# A nanobody against a bacterial YdhG-like protein

A glutamate juts from a helix of this bacterial YdhG-like domain-containing protein, with leucines, a tyrosine and other glutamates around it. The binder facing it is a nanobody. All structures and outcomes here come from comparing predicted interfaces, and none is measured.

Target: MSDVKTKKNNQSPLDFINTVAHTTRKEDSLYLLELMETVTGKKPVMWGDSIVGYDEYEMVYASGRKAHWPMVGFSPRKQNLSIYIMPGFSIIDDLLPVLGKHKTSKACLYINKLADVDLDILKQIIERAITYMRAKY

Starting nanobody: QVQLVESGGGLVRPGGSLRLSCAASGSISSFYYMGWYRQAPGKQRELVARIYRYGVTDYADSVKGRFTISRDNAKNAVYLQMNSLKPEDTAVYYCNAVLDYTGTNEYWGQGTQVTVSS

In silico complex, binder last:
């Protein structure tokens, strides 16, 4: 349970984004807030200190332990935007080469700024992720 | 406190076009989103299109490729360009504005009739 602190709470996602000092990252976060709402049809909710999440699923580990996670979400970080693609990257292998500048690690897609990427491709990535998660859970 | 006034409705033949306008009494650049809903007789009101403060747009599947929402902050107005109109688009169209991301502070216009008929 390395991420035990990541739980839903009542903090305002907008208030959190307004604390982001980097002007471009704040503006991009406001765009992502809207984009993920339109794609998911859900209102944003804070998870832990820094994750803006949409929808929710329950994961049952081999140990029998249960945890709750957002189906998709993002976090403005000091160096980049982290975008959470819970299904992993195999479902978007055809989209990553045409997205623009990014890095990937585990379930995270890292983007420095939205101007570096094709926003329609990013929207499609988020759409595939939420569609997959809703079909599975 | 916020007033929304629709215009541009009317009678048009199938395949025709109309442009709806919604003028707001407050600065629309500060709203979370503005958009258009429609209600046909005997049906529930449904989203047609909306445009968010930072530029994201959202369309009902039934109007994608035919309708375009746009915003003009200088004129304090939102527009719905409706092309390739079908009889199924016949409804009262309502302008809607939502002031904040929580969705609790919303305003509605009086509606404008759009009729698509031979």
């Amino acid at each position: 349970m390395s991420d035990v602190k990541t739980k839903k709470n009542n903090q305002s996602p907008l208030d959190f984004i307004n604390t982001v000092a980097h002007t471009t990252r704040k503006e991009d976060s406001l765009y992502l807030l809207e984009l993920m709402e339109t794609v998911t049809g859900k209102k944003p909710v804070m998870w832990g200190d820094s994750i803006v999440g949409y929808d929710e699923y329950e994961m049952v580990y081999a140990s029998g332990r249960k945890a709750h996670w957002p189906m998709v979400g993002f976090s403005p970080r000091k160096q980049n935007l982290s975008i959470y693609i819970m299904p992993g990257f195999s479902i978007i292998d055809d989209l990553l080469p045409v997205l623009g500048k990014h890095k990937t690690s585990k379930a995270c897609l890292y983007i420095n700024k939205l101007a570096d990427v094709d926003l329609d491709i990013l929207k499609q990535i988020i759409e595939r992720a939420i569609t997959y998660m809703r079909a599975k859970y | 406190q916020v007033q929304l006034v629709e215009s541009g409705g009317g009678l048009v033949r199938p395949g025709g076009s109309l442009r709806l306008s919604c003028a707001a009494s407050g600065s629309i650049s500060s709203f979370y989103y503005m958009g258009w809903y429609r209600q046909a007789p005997g049906k529930q009101r449904e989203l047609v299109a909306r445009i968010y403060r930072y530029g994201v747009t959202d369309y009902a599947d039934s109007v994608k490729g035919r309708f375009t929402i746009s915003r003009d902050n200088a004129k304090n107005a939102v527009y719905l360009q409706m092309n390739s109109l079908k009889p199924e688009d016949t409804a009262v169209y309502y302008c809607n504005a939502v002031l904040d991301y929580t969705g609790t502070n919303e305003y509605w216009g009086q509606g404008t009739q759009v009729t698509v008929s031979s």

Numbering runs sequentially along each chain rather than by an antibody scheme. Mutations are always in the binder, and each step is judged against the working design, the best so far.

## CDR2 and the target helix

Problem 1. Binder Tyr32 hydrogen-bonds to target Glu37, and Val56 nestles among target Tyr31, Glu34, Leu35 and Thr38. What follows from Tyr32→Arg with Val56→Ile?

Solution. Predicted affinity falls sharply, and no reliable pose emerges. Isoleucine may crowd its niche, or arginine may replace the ring poorly.

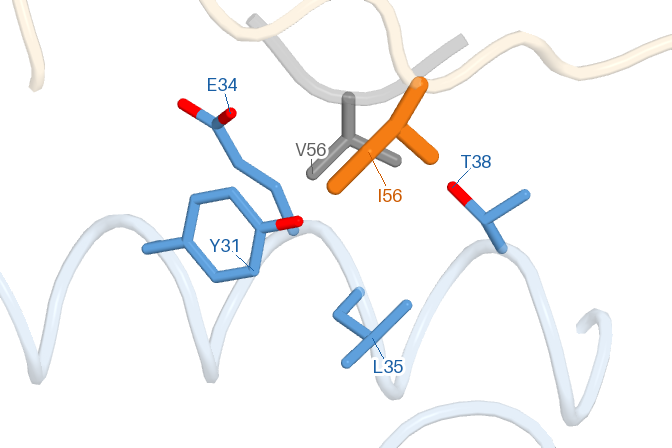
Val56→Ile beside target Tyr31, Glu34, Leu35 and Thr38, with the old side chain gray, the new one orange and target residues blue. Dashes in these pictures mark polar contacts in a single prediction; the text goes by what most predictions agree on, which may be fewer bonds.

Problem 2. Besides Val56, binder Asp58 rests on target Thr38, while Tyr33 and Thr102 make no steady contact. How do Tyr33→Phe, Val56→Thr, Asp58→Leu and Thr102→Asn fare?

Solution. The set is predicted to be very damaging, leaving the placement uncertain. Threonine brings a hydroxyl into a partly nonpolar niche, but any of the four could be responsible.

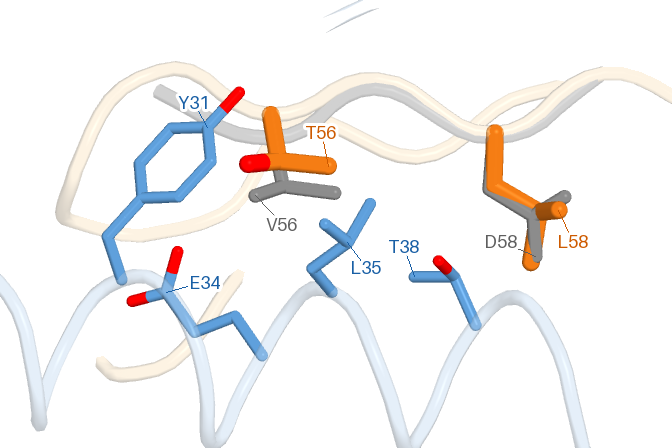
Val56→Thr and Asp58→Leu, overlaid on the earlier pose, near target Tyr31, Glu34, Leu35 and Thr38.

Problem 3. What does Val56→Ser do alone in that niche?

Solution. Computed binding goes far down, with no dependable pose. Valine's two methyl groups probably supply packing that small, polar serine cannot.

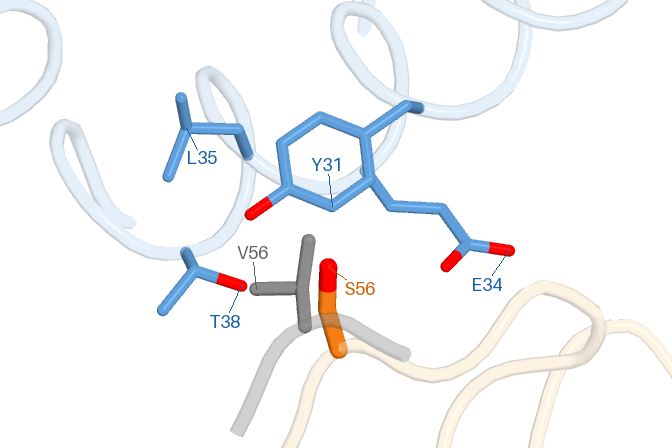
Val56→Ser beside target Tyr31, Glu34, Leu35 and Thr38.

Problem 4. Binder Tyr54 lies against target Leu30 and Glu34, its backbone hydrogen-bonded to the latter. What is the effect of Tyr54→Arg?

Solution. Predicted affinity rises, and Arg54 enters the working design. It keeps those contacts, adds packing on target Tyr31 and forms salt bridges with Glu27 and Glu34. Both its charge and its long, flexible stem plausibly help.

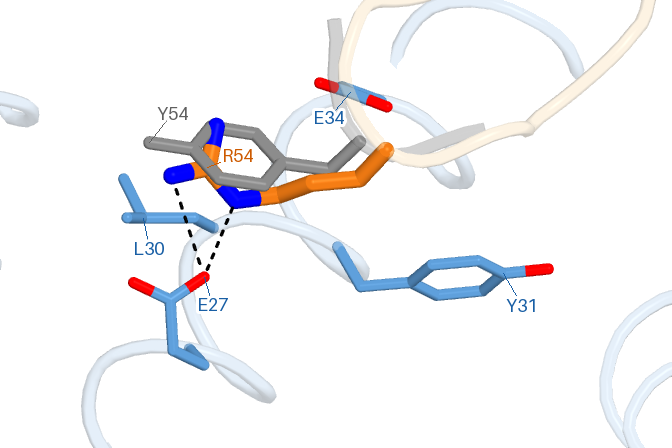
Tyr54→Arg among target Glu27, Leu30, Tyr31 and Glu34.

## The aromatic contacts and their neighbors

Problem 5. Binder Tyr32 and Tyr52 both hydrogen-bond to target Glu37, and Asp58 meets Thr38. In CDR3, Tyr101 covers target Leu14 and Pro44 and hydrogen-bonds to Ser12 and Lys43. What about Tyr32→Trp, Tyr52→Ser, Asp58→Thr and Tyr101→Asn?

Solution. This variant is predicted to bind far more weakly and has no trustworthy pose. Removing two rings while enlarging another probably disrupts packing.

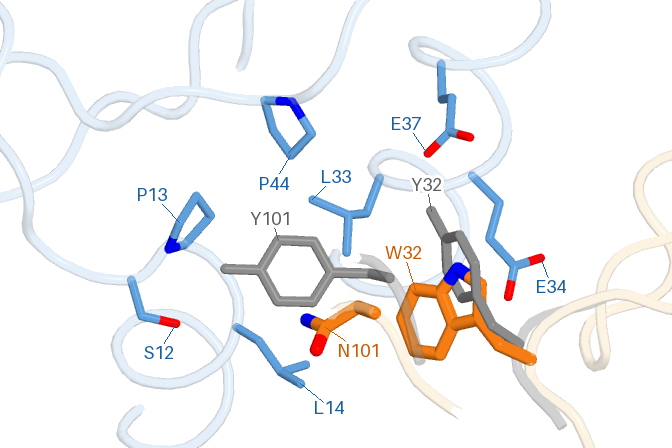
Tyr101→Asn and Tyr32→Trp, overlaid on the earlier pose, near target Leu14, Glu34, Glu37 and Pro44.

Problem 6. Binder Tyr52 spans target Glu34, Glu37 and Thr38, and Arg54 pairs with Glu27 and Glu34. How does Tyr52→Lys with Arg54→Asp compare?

Solution. Predicted affinity is much lower, and the docking becomes uncertain. Aspartate likely repels the glutamates, and lysine lacks the ring's flat surface; their shares cannot be separated.

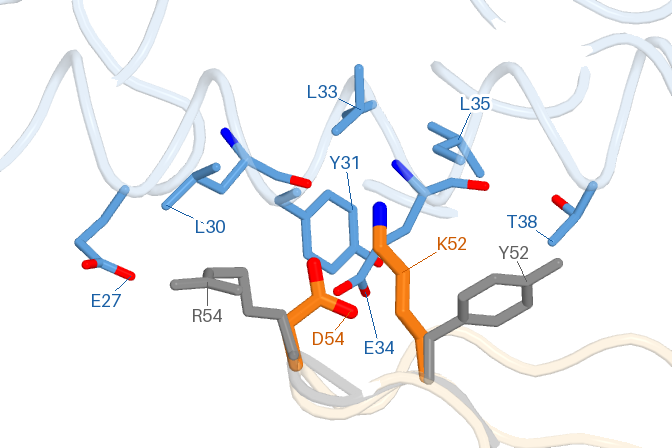
Arg54→Asp and Tyr52→Lys, overlaid on the earlier pose, near target Glu27, Leu30, Glu34 and Thr38.

Problem 7. Binder Tyr52 offers its hydroxyl to target Glu37, and Tyr101 sits on Leu14 and Pro44. What comes of Tyr52→Phe with Tyr101→Leu?

Solution. The pair is predicted to be severely damaging, with no settled pose. Either the missing hydroxyl at 52 or the missing tyrosine at 101 could explain it.

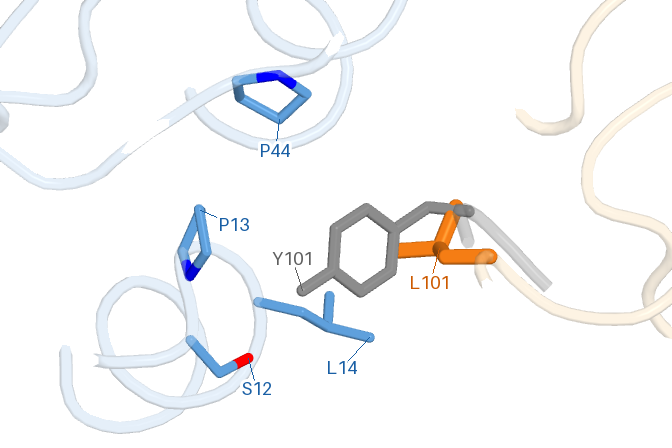
Tyr101→Leu, overlaid on the earlier pose, near target Ser12, Pro13, Leu14 and Pro44.

Problem 8. Binder Tyr33 grazes target Glu37 and Arg53 grazes Glu34, while Tyr52 and Asp58 both contact Thr38. What do Tyr33→Arg, Tyr52→Val, Arg53→Lys and Asp58→Asn produce?

Solution. Computed binding goes down steeply, and no convincing complex forms. Losing the ring at 52 is one candidate among four.

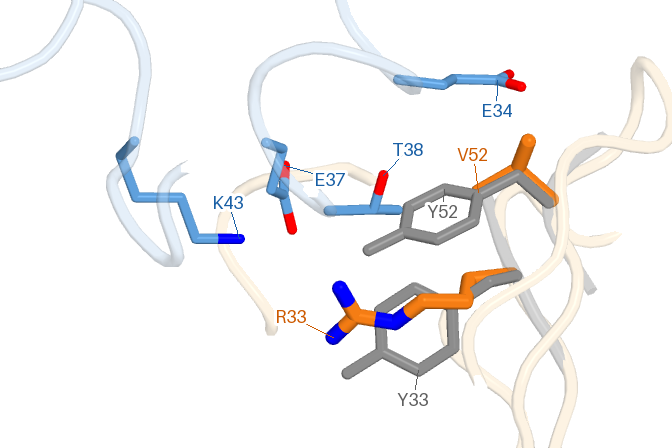
Tyr52→Val and Tyr33→Arg, overlaid on the earlier pose, near target Glu34, Glu37, Thr38 and Lys43.

## Around target Glu34 and Glu37

Problem 9. Binder Tyr52 still hydrogen-bonds to target Glu37, and Arg53 only brushes Glu34. What happens with Tyr52→Phe and Arg53→Leu?

Solution. The variant is predicted to bind more tightly, so both mutations are kept. Phe52 retains the packing without the hydrogen bond, Leu53 remains peripheral, and binder Arg50 gains a salt bridge with target Glu37. That bridge may compensate for the hydroxyl, though neither mutation is tested alone. This also points to Leu101 as the likelier problem in step 7.

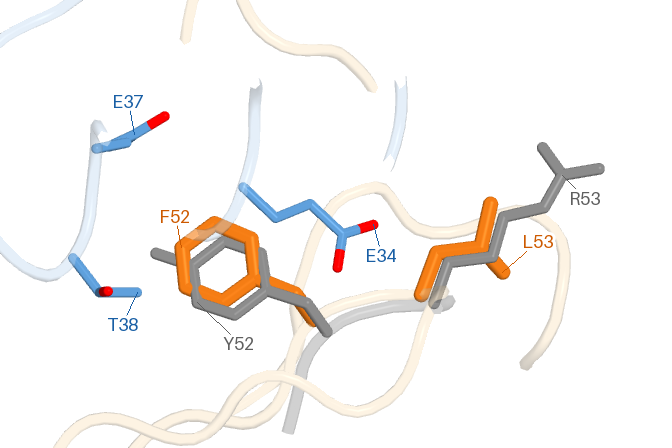
Tyr52→Phe and Arg53→Leu beside target Glu34, Glu37 and Thr38.

Problem 10. With binder Arg50 bridging to target Glu37 and Phe52 covering Glu34, Glu37 and Thr38, what do Arg50→Lys and Phe52→Thr do?

Solution. Predicted affinity falls. Lys50 finds no steady partner, and Thr52 touches only target Glu34, with a hydrogen bond. Binder Thr57 gains a backbone hydrogen bond to target Lys123, apparently too little to replace the bridge and ring.

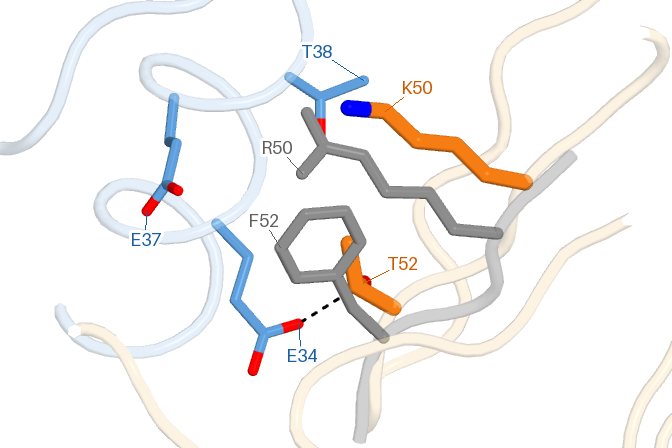
Phe52→Thr and Arg50→Lys beside target Glu34, Glu37 and Thr38.

## CDR3 and the wider interface

Problem 11. Binder Asn105 has no lasting target contact. What does Asn105→Glu change?

Solution. The mutation is predicted to be tolerated, with binding about the same, and is not kept. Glu105 also makes no steady contact, so its charge probably matters little.

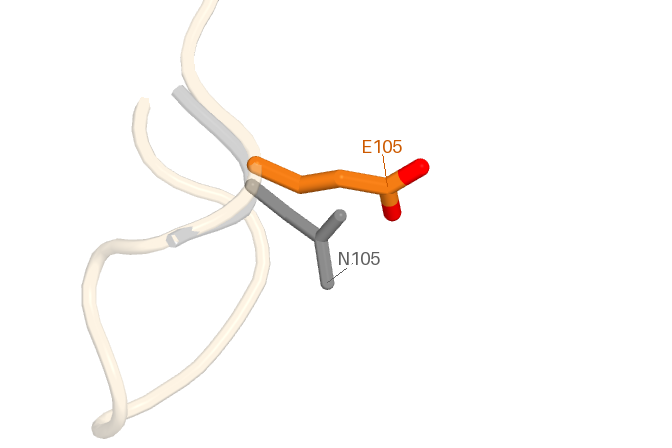
Asn105→Glu, with no target residue close enough to draw.

Problem 12. Binder Arg50 pairs with target Glu37, and Arg54 with Glu27 and Glu34. What follows from Arg50→Glu with Arg54→Ser?

Solution. Predicted affinity is far lower, and the pose is unreliable. Glu50 would face a like charge, while serine is probably too short to reach across target Leu30 and Tyr31.

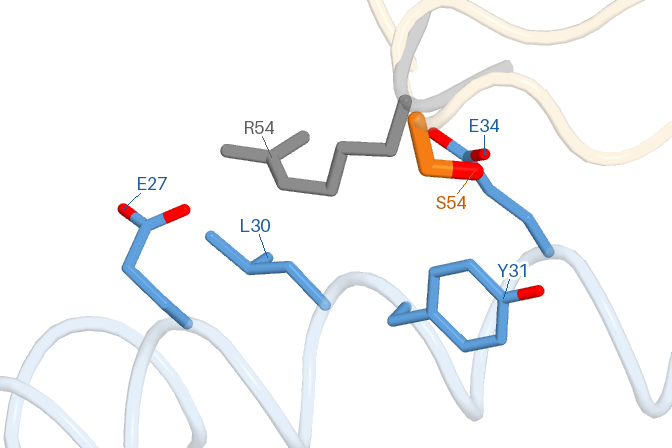
Arg54→Ser, overlaid on the earlier pose, near target Glu27, Leu30, Tyr31 and Glu34.

Problem 13. Binder Tyr32 bonds to target Glu37, and Tyr101 covers Pro13, Leu14 and Pro44. Gly55 skims target Glu34, and Thr57 skims Thr38 and Lys123. How do Tyr32→Val, Gly55→Pro, Thr57→Phe and Tyr101→Asp fare?

Solution. They are predicted to be highly damaging, and no clear pose remains. Two contacting rings disappear and proline may distort CDR2, so no single cause stands out.

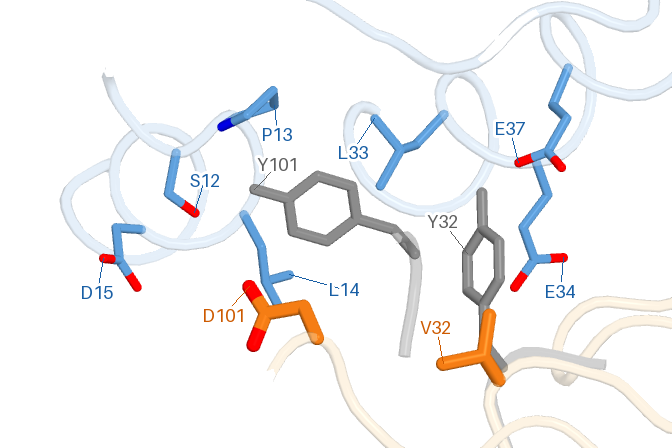
Tyr101→Asp and Tyr32→Val, overlaid on the earlier pose, near target Pro13, Leu14, Glu34 and Glu37.

Problem 14. Binder Arg54 has its salt bridges and lies along target Leu30 and Tyr31; Leu99, Thr104 and Glu106 lack steady contacts. What about Arg54→Met, Leu99→Pro, Thr104→Glu and Glu106→Gln?

Solution. Computed binding goes up, and all four join the working design. Met54 gives up the salt bridges but lies against target Glu27, Leu30, Tyr31 and Glu34, keeping the backbone hydrogen bond. A long, flexible chain may therefore matter more here than charge. The CDR3 mutations still make no steady contact but could shape the loop, so methionine cannot take sole credit.

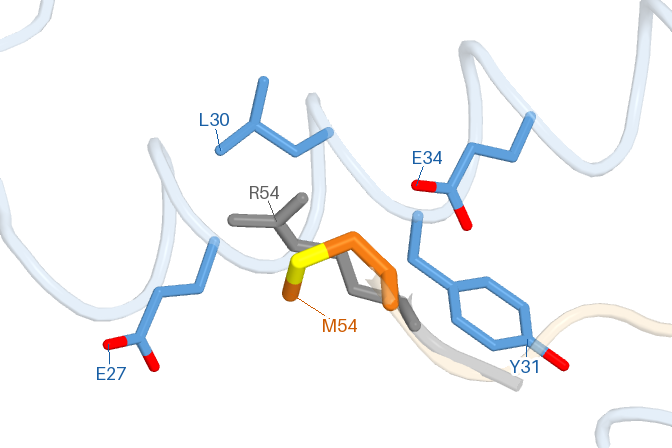
Arg54→Met among target Glu27, Leu30, Tyr31 and Glu34.

Problem 15. Binder Tyr32 rests on target Glu34 and Glu37, and Tyr101 on Pro13, Leu14 and Pro44. What is the effect of Tyr32→Trp with Tyr101→Met?

Solution. Predicted affinity falls a long way, with no credible pose. Both replacements offer nonpolar bulk, which suggests that tyrosine's shape or hydroxyl matters at one or both sites.

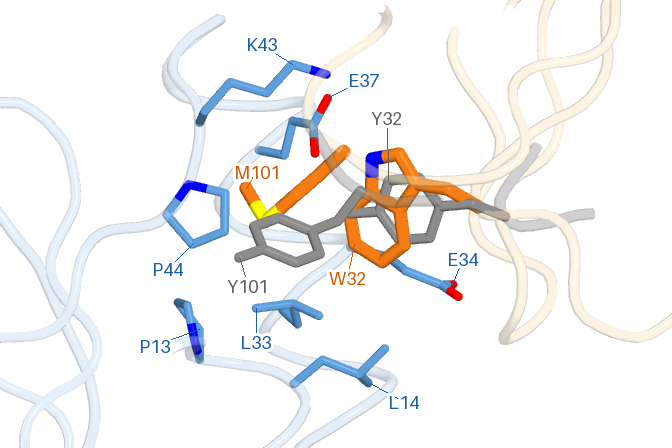
Tyr101→Met and Tyr32→Trp, overlaid on the earlier pose, near target Leu14, Glu34, Glu37 and Pro44.

Problem 16. Binder Tyr32 hydrogen-bonds to target Glu37. What happens when Tyr32→Phe removes only its hydroxyl?

Solution. The variant is predicted to bind much more weakly. Phe32 lies against target Leu33 and Glu34 and loses Glu37. The hydroxyl seems to anchor the ring, which may also help explain the earlier losses involving this position.

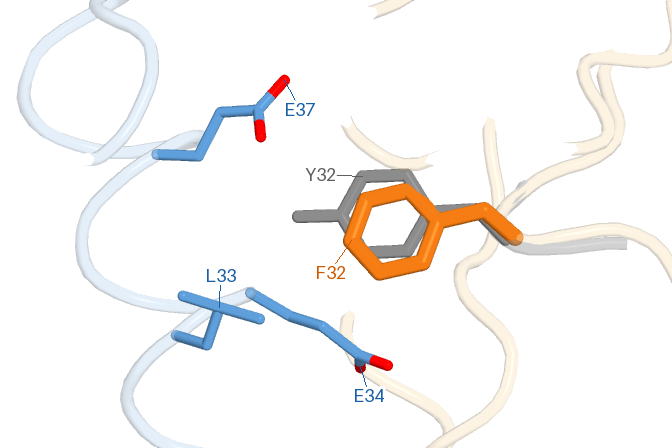
Tyr32→Phe beside target Leu33, Glu34 and Glu37.

## What the target wants

The best design comes from step 14 and carries Tyr52→Phe, Arg53→Leu, Tyr54→Met, Leu99→Pro, Thr104→Glu and Glu106→Gln. Its predicted affinity is far higher than the starting nanobody's, and its interface is modelled with confidence.

Final nanobody: QVQLVESGGGLVRPGGSLRLSCAASGSISSFYYMGWYRQAPGKQRELVARIFLMGVTDYADSVKGRFTISRDNAKNAVYLQMNSLKPEDTAVYYCNAVPDYTGENQYWGQGTQVTVSS

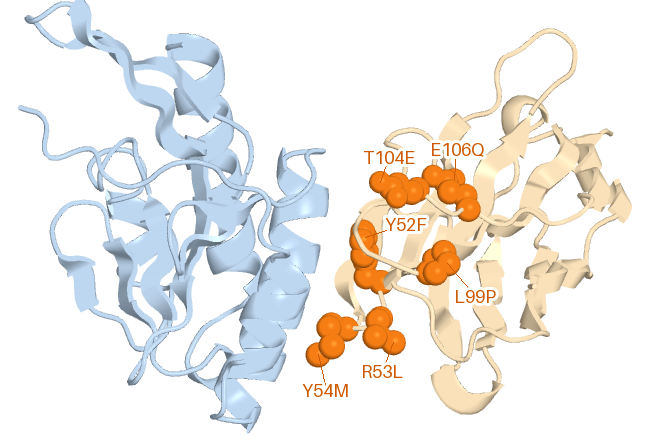
The whole final complex, with the target pale blue, the binder pale orange and side chains that differ from the start as orange spheres.

The predictions favor meeting target Glu37 with a tyrosine hydroxyl from binder position 32 and an arginine from 50. Along the helix, they favor an aromatic ring at 52, a long, flexible side chain such as methionine or arginine at 54, and valine at 56. The backbones of binder residues 53 and 54 hydrogen-bond to target Glu34, and Asp58 rests on Thr38. Tyrosine at 101 suits target Pro13, Leu14 and Pro44, although it is only ever replaced alongside other mutations.

The clearest things to avoid are losing the hydroxyl at 32 and putting serine at 56. On the weaker evidence of combined mutations, the predictions also disfavor acidic residues at 50 or 54, a short side chain at 54, and removing the ring at 52 or 101.